Client: My minibinder covers a patch of loops and a helix on a DUF4920 domain-containing protein from Flavobacteriaceae. What does that surface want?

Target: MKKLLLLPILLMFLACGQQNSTEEKKDPIEQSTESPSEEKELSILTDDQFGESFQNKEIKKAEDMLKIYQDLSLGDTLQVQFQSQVQSVCAKKGCWMKLDLPEDMNVHVTFKDYGFFVPKDSKGHEMVVEGRAFIEETDVETLKHYAEDAGESEEDIAAITSPEMNYRFIAEGARAVK

Starting binder: GREERREELIYQFKQALGLAKQGSKEGIKLGFDLIDYLFEEFPENEEVRRLFDEFFDWIDEYNEQQ

In silico complex, binder last:
């Protein structure tokens, strides 16, 4: 099993998940081979359970969840149920979403093992997720690489001098609140 | 430069996809991370767009078999 060089830095690139529009929105469908079973596209209007089912327990709301993130240490995780409004969702496949927190903050949510996604039309709806909350730090060097890839000027890149903290969640299941 | 960075990331993605197709969950995660980043930063590149579609078509099939 080879797991050397491929691991390190690139695993944090999901933190660039503010691309919630693949505007060219196209996909070379022709090769997508048609997608066999004609999977109906998910819609928040008709589908309300994604991933593993779970029973409601102590569901944290956005205000409490912000406090939880502020008290987490790097390297720790917390299994929790969290409810908030979907701020944005990956327009390509619904493969990530951002849930609102107070103070103009958000949580970047991805899905366990990438085994399920949420509807691309989820923005503005309330979701409950169950899974693991953790924090992630993007160091200065990595932030500079991101800025370079994005075409920022050398002056702006040089101005990057402190790391960023990101609030993350890996959802094992998600449910729309109707 | 930016183009050389893109080509290095494409290379790493192809390695990760190969591992994913051999059943590596770590390969799936890395492949996902790489192709998502590549599509965000280089959406105009034809190979990136093709690899994105190929990866998610593969992942859909993989998930149906689980």
């Amino acid at each position: 099993m080879k797991k050397l060089l491929l691991l390190p830095i690139l695993l944090m690139f999901l933190a660039c998940g503010q691309q919630n529009s693949t505007e060219e929105k196209k996909d070379p469908i022709e090769q997508s081979t048609e997608s066999p079973s004609e999977e109906k596209e998910l819609s928040i209007l008709t589908d309300d359970q994604f991933g593993e089912s779970f029973q409601n327990k102590e569901i944290k709301k956005a205000e409490d969840m912000l406090k939880i993130y502020q008290d987490l240490s790097l390297g720790d995780t917390l299994q929790v149920q969290f409810q908030s409004q979907v701020q944005s969702v990956c327009a390509k496949k619904g493969c990530w979403m951002k849930l609102d927190l107070p103070e103009d903050m958000n949580v970047h949510v991805t899905f366990k093992d990438y085994g399920f996604f949420v509807p691309k039309d989820s923005k503005g709806h309330e979701m409950v997720v169950e899974g693991r909350a953790f924090i992630e730090e993007t160091d200065v060097e990595t932030l500079k690489h991101y800025a370079e890839d994005a075409g920022e000027s050398e002056e702006d890149i040089a101005a990057i001098t402190s790391p960023e903290m990101n609030y993350r969640f890996i959802a094992e299941g998600a449910r729309a609140v109707k | 430069g930016r183009e050389e960075r893109r080509e290095e990331l494409i290379y790493q993605f192809k390695q990760a996809l190969g591992l994913a197709k051999q059943g590596s969950k770590e390969g799936i995660k890395l492949g996902f991370d790489l192709i998502d980043y590549l599509f965000e930063e280089f959406p105009e590149n034809e190979e990136v767009r093709r690899l994105f579609d190929e990866f998610f078509d593969w992942i859909d099939e993989y998930n149906e078999q689980q």

Consultant: The binder meets it mainly through its second and third helices. All structures and binding outcomes here are computed by a model, not measured.

Client: What about I59L, in helix 3?

Consultant: I59 only grazes target Y114. With the edit, predicted binding is stronger, so this design becomes the parent, the base for further edits. L59 brushes target Y114 and F117. The binder shifts, its F52 meeting target K93 and its D53 forming a salt bridge with target K92, while its R5 and K25 lose some contact. The gain may come from that repositioning.

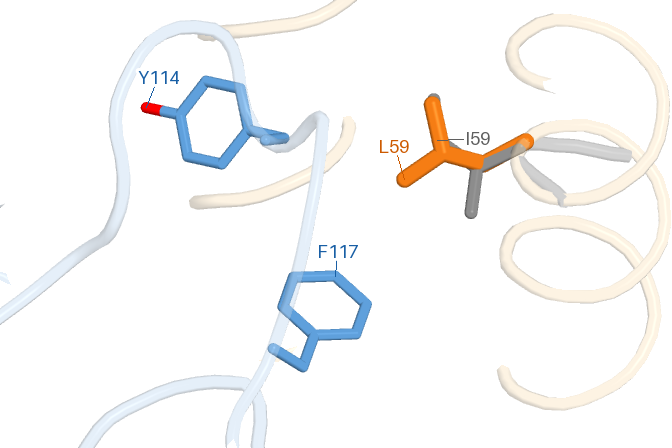
I59L beside target Y114 and F117, with the old side chain gray, the new one orange and target residues blue. Here and below, any dashes link polar atoms that lie close in one sampled model; only those that persist from model to model count as bonds in the text.

Client: And Y37L with E40N, in helix 2?

Consultant: Y37 lies against target L6, Y146 and D149 and hydrogen-bonds to D149; E40 skims target L5. The design ranks far lower and is dropped. It has no reliable placement on the target. Losing the tyrosine's contacts is a plausible cause, but the edits aren't separated here.

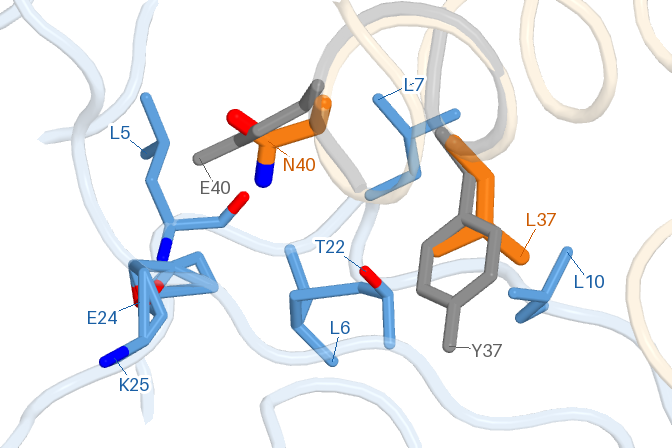
Y37L and E40N, with target residues including L5, L6 and L10.

Client: What does F32W do?

Consultant: F32, in helix 2, nestles against target C95, Y114 and F117. Predicted affinity is far lower with tryptophan, so F32 stays. No dependable arrangement emerges; the larger ring probably doesn't fit this hydrophobic patch.

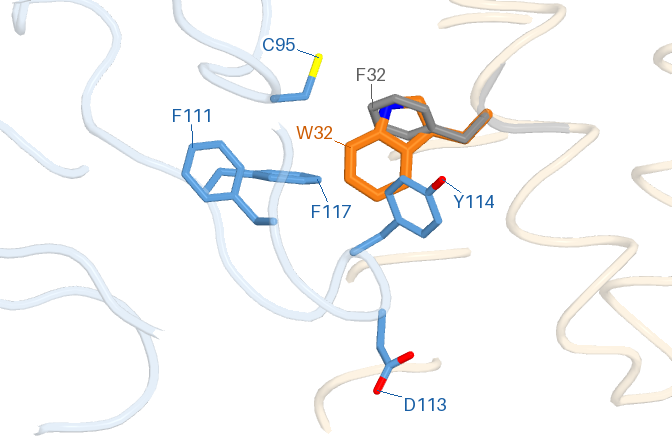
F32W among target C95, Y114 and F117.

Client: How about K25L?

Consultant: Binder K25, in helix 2, lightly touches target D113. The ranking is about the same, and the parent stands. L25 rests on D113, and a shift settles binder L59 against target F117. The positive charge seems dispensable.

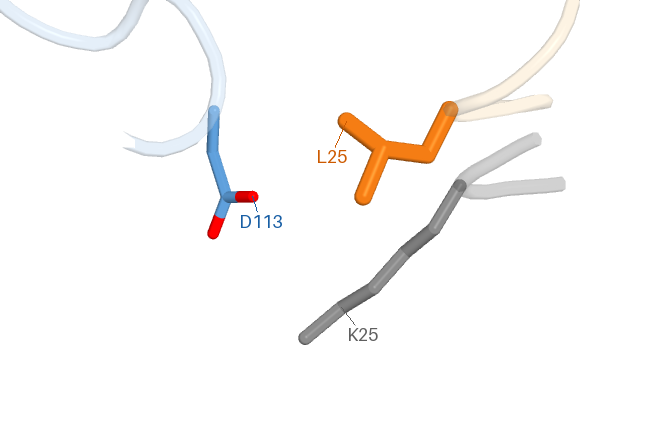
K25L beside target D113.

Client: L30E together with F39Y?

Consultant: Both are in helix 2, where L30 leans on target F13 and F39 grazes target K92. Predicted binding hardly changes, so neither is kept. In a shifted pose, E30 has no lasting contact, Y39 lies along K92, and binder K25 forms a salt bridge with target D113. Gains and losses may cancel.

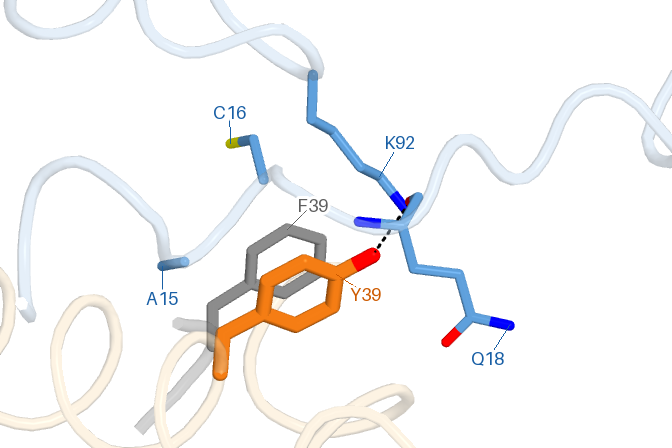
F39Y with target A15, C16, Q18 and K92.

Client: What happens with F56E?

Consultant: F56, in helix 3, sits against target K93, C95 and F117. The modelled interaction gets weaker, and the edit is discarded. The binder's position becomes uncertain. Glutamate could in principle pair with lysine, but this spot probably needs the ring's nonpolar surface.

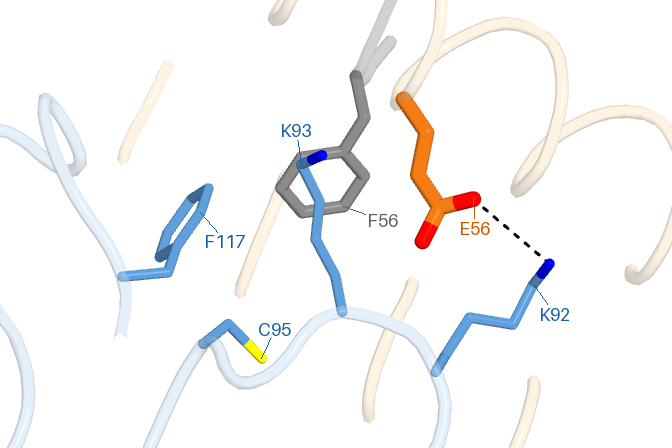
F56E near target K92, K93, C95 and F117.

Client: And K29A with R49N?

Consultant: K29, in helix 2, rests on target Y114; R49, in helix 3, has no regular target partner. This design is predicted to bind better, and both edits join the parent. The pose adjusts, with A29 still against Y114 and N49 just reaching target K92. Alanine may accommodate the ring more easily, or less positive charge may suit the target's lysines. Neither edit can be credited alone.

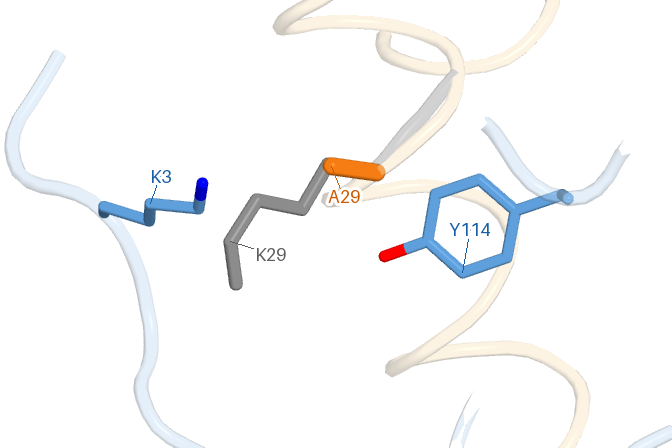
K29A with target K3 and Y114.

Client: What about E40M?

Consultant: E40 now makes glancing contact with target W96. Predicted binding is much weaker, so glutamate stays. The design has no trustworthy pose, and that faint original contact doesn't explain so large a loss.

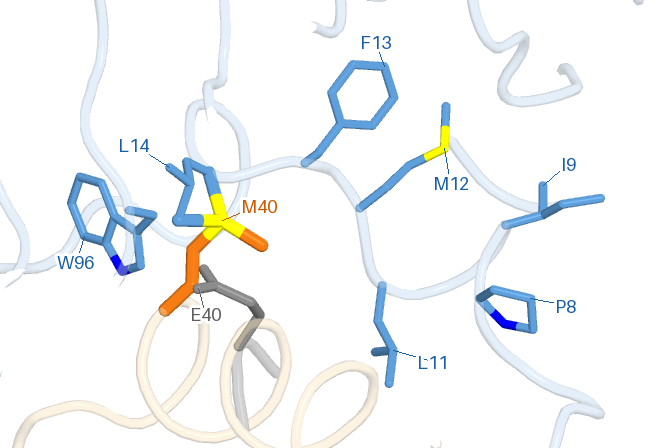
E40M with target residues including M12, F13 and W96.

Client: How does F32W fare in this parent?

Consultant: Here F32 contacts target C95, T110 and Y114. The design again ranks far lower and is set aside. It cannot be placed with confidence either, which suggests a size limit in both backgrounds.

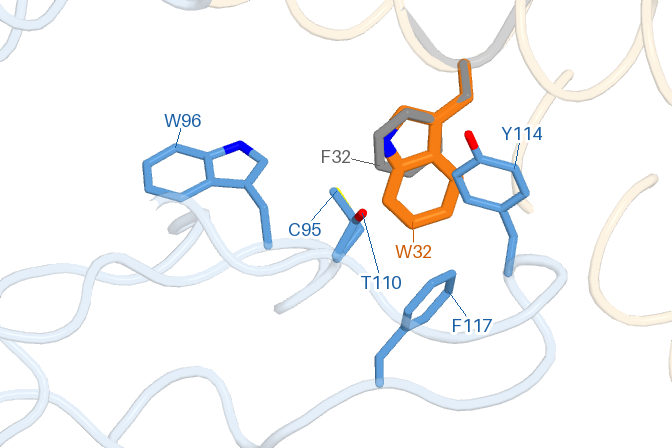
F32W among target C95, W96, T110, Y114 and F117.

Client: Y37L paired with E40H?

Consultant: Y37 meets target I9, Y146 and D149, with its hydrogen bond to D149, while E40 brushes target W96. Predicted affinity is far lower, and the parent is unchanged. No clear binding arrangement appears, and either edit could be responsible.

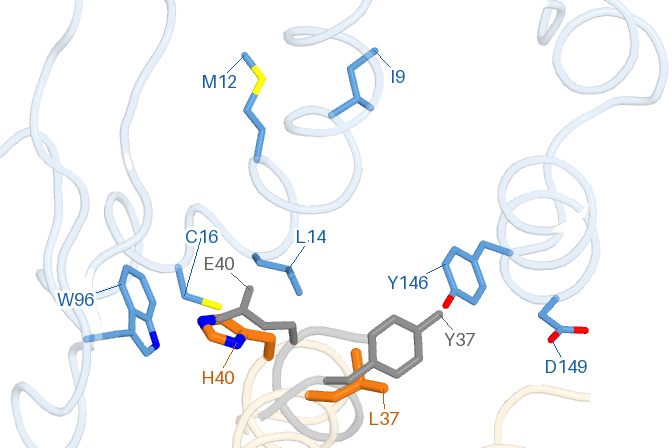
Y37L and E40H near target I9, W96, Y146 and D149.

Client: And E40I alone?

Consultant: It replaces the same light touch on target W96. This design is predicted to bind far worse and isn't kept. Its placement is unresolved. Isoleucine's branching is less suited to helices, but helix-friendly methionine fares badly too, so losing the carboxylate is the likelier cause.

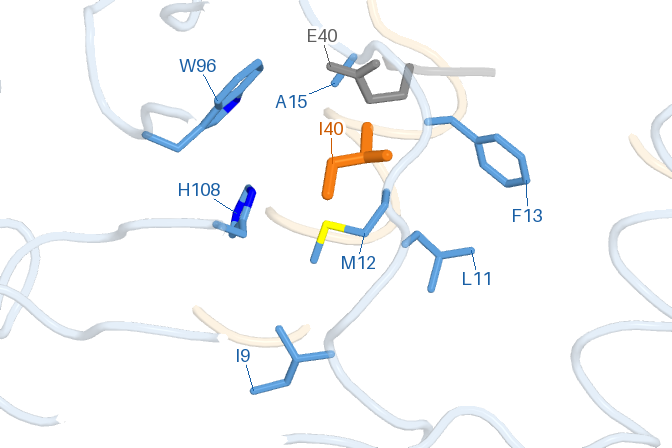
E40I with target residues including M12, W96 and H108.

Client: What about Y37F?

Consultant: This removes only the hydroxyl from the ring lying against target I9, Y146 and D149. The modelled interaction gets much weaker, so tyrosine remains. The binder moves, and F37 holds no consistent contact. The hydrogen bond to D149 probably anchors the ring.

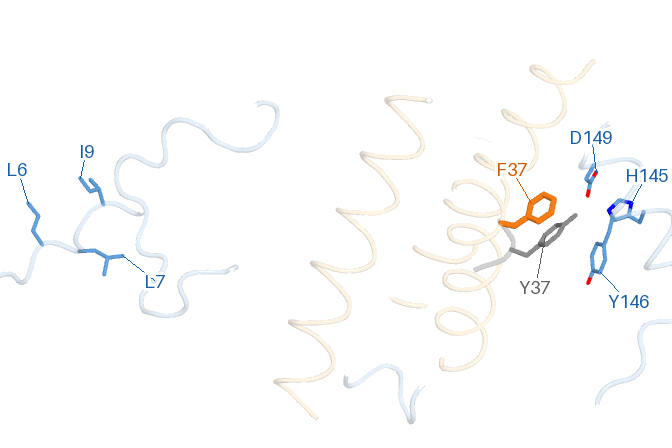
Y37F near target I9, H145, Y146 and D149.

Client: What does E41V do?

Consultant: E41, in helix 2, skims target D149 and A150. Predicted affinity is higher, and the edit is carried forward. The binder resettles with V41 against D149. Valine likely relieves repulsion between two carboxylates while adding a compact packing surface.

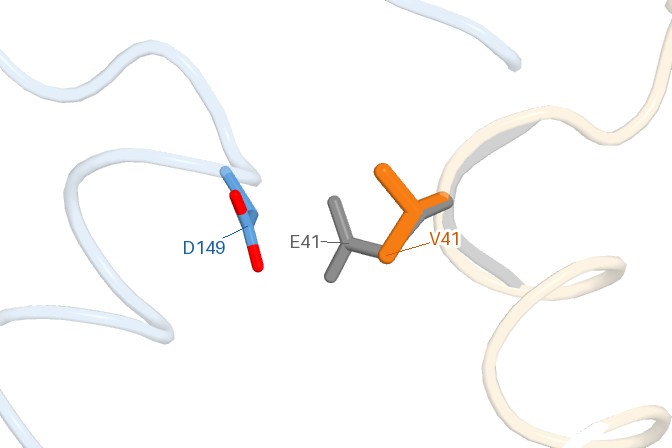
E41V beside target D149.

Client: D33H with L59M?

Consultant: D33, in helix 2, grazes target M12, and L59 presses on target F117. The pair ranks lower and is left out. In the altered pose, H33 meets target F13, M59 lies on target Y114, and binder F32 gains target T110. Giving up the leucine's fit against F117 may outweigh these, though neither edit is isolated.

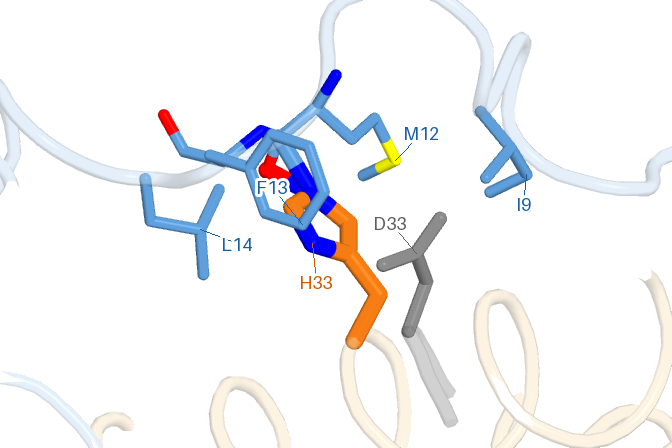
D33H with target I9, M12, F13 and L14.

Client: And R2E, in helix 1?

Consultant: R2 donates a hydrogen bond to the backbone of target D149. Predicted binding is far weaker, so arginine stays. The pose changes and E2 finds no stable partner. Glutamate cannot donate that bond, and this acidic stretch probably repels it.

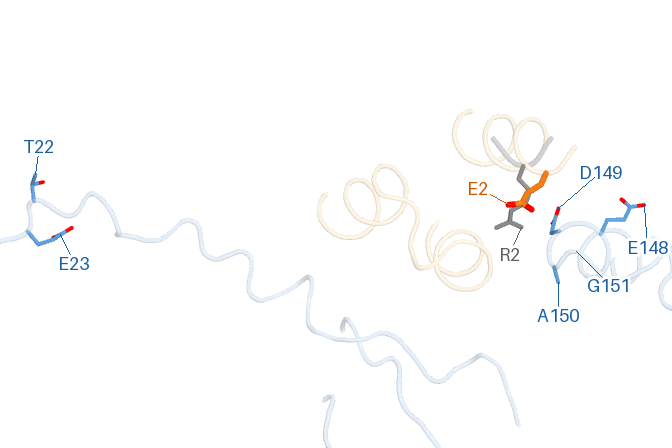
R2E with target E148, D149, A150 and G151.

Client: How about E64A?

Consultant: E64, in helix 3, has no persistent target contact. The design ranks about level with the parent, which is retained. A64 makes none either, although binder E40 picks up target N20. Position 64 seems to lie outside the interface.

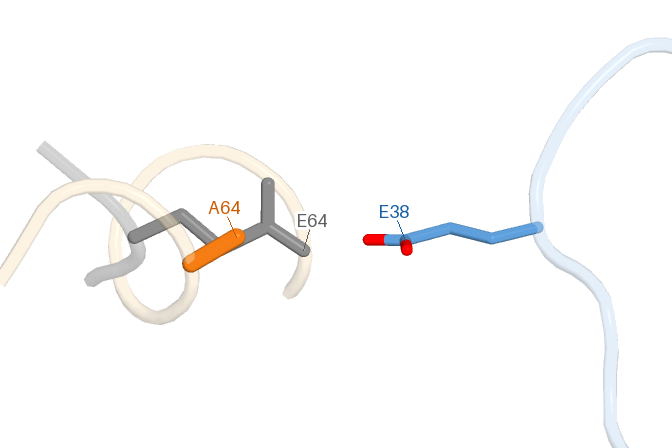
E64A with target E38.

Client: What happens with D33F?

Consultant: D33 has only its slight contact with target M12. Predicted affinity is essentially unchanged, and the edit isn't adopted. After a shift, F33 lies against target I9, L10 and M12. The binder's contacts with this segment vary between designs, so packing there may count for little.

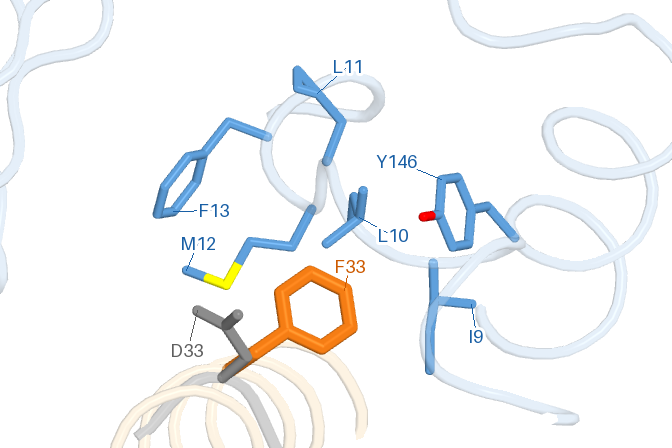
D33F near target I9, L10 and M12.

Client: And E44K?

Consultant: E44, in the loop after helix 2, just reaches target K25. The modelled interaction stays about the same, as does the parent's standing, so E44 remains. K44 brushes target E24 instead, suggesting that either charge is tolerated at this edge.

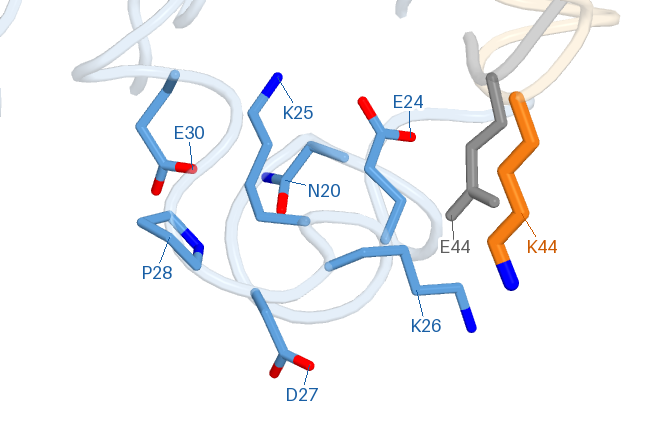
E44K with target residues including E24 and K25.

Client: Which design is best overall?

Consultant: The one carrying I59L, K29A, R49N and E41V. It is predicted to bind far better than the start, with a confidently modelled interface.

Its sequence: GREERREELIYQFKQALGLAKQGSKEGIALGFDLIDYLFEVFPENEEVNRLFDEFFDWLDEYNEQQ

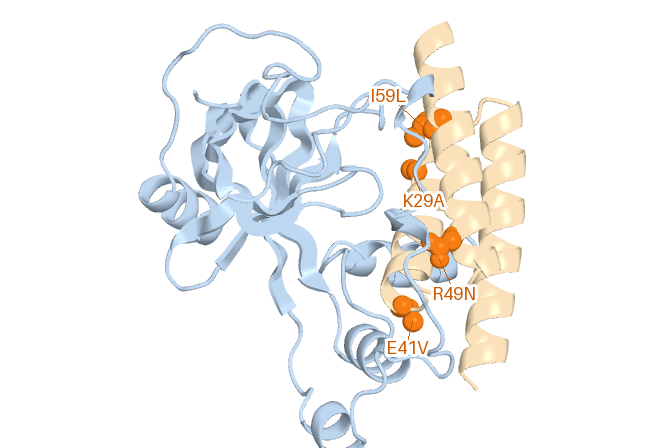
The whole final complex, with the target pale blue, the binder pale orange and side chains that differ from the start as orange spheres.

Client: So what does this target want from a binder?

Consultant: The predictions favor a fitted hydrophobic face over target C95, Y114 and F117: phenylalanines at binder positions 32 and 56, flanked by I28, A29 and L59. Binder F39 and F52 lie along target K92, while binder D53 and D60 form salt bridges with target K92 and K93 respectively. Hydrogen bonds join binder D36 to target W96 and binder N63 to the backbone of target Y114, though no edit tests these polar pairs.

Around target D149, they favor hydrogen-bond donors, binder R2 and Y37, with neutral valine at 41. They also favor keeping binder E40, for reasons the contacts leave unclear. They argue against acidic side chains at binder positions 2, 41 and 56, a larger ring at 32, and loss of the hydroxyl at 37.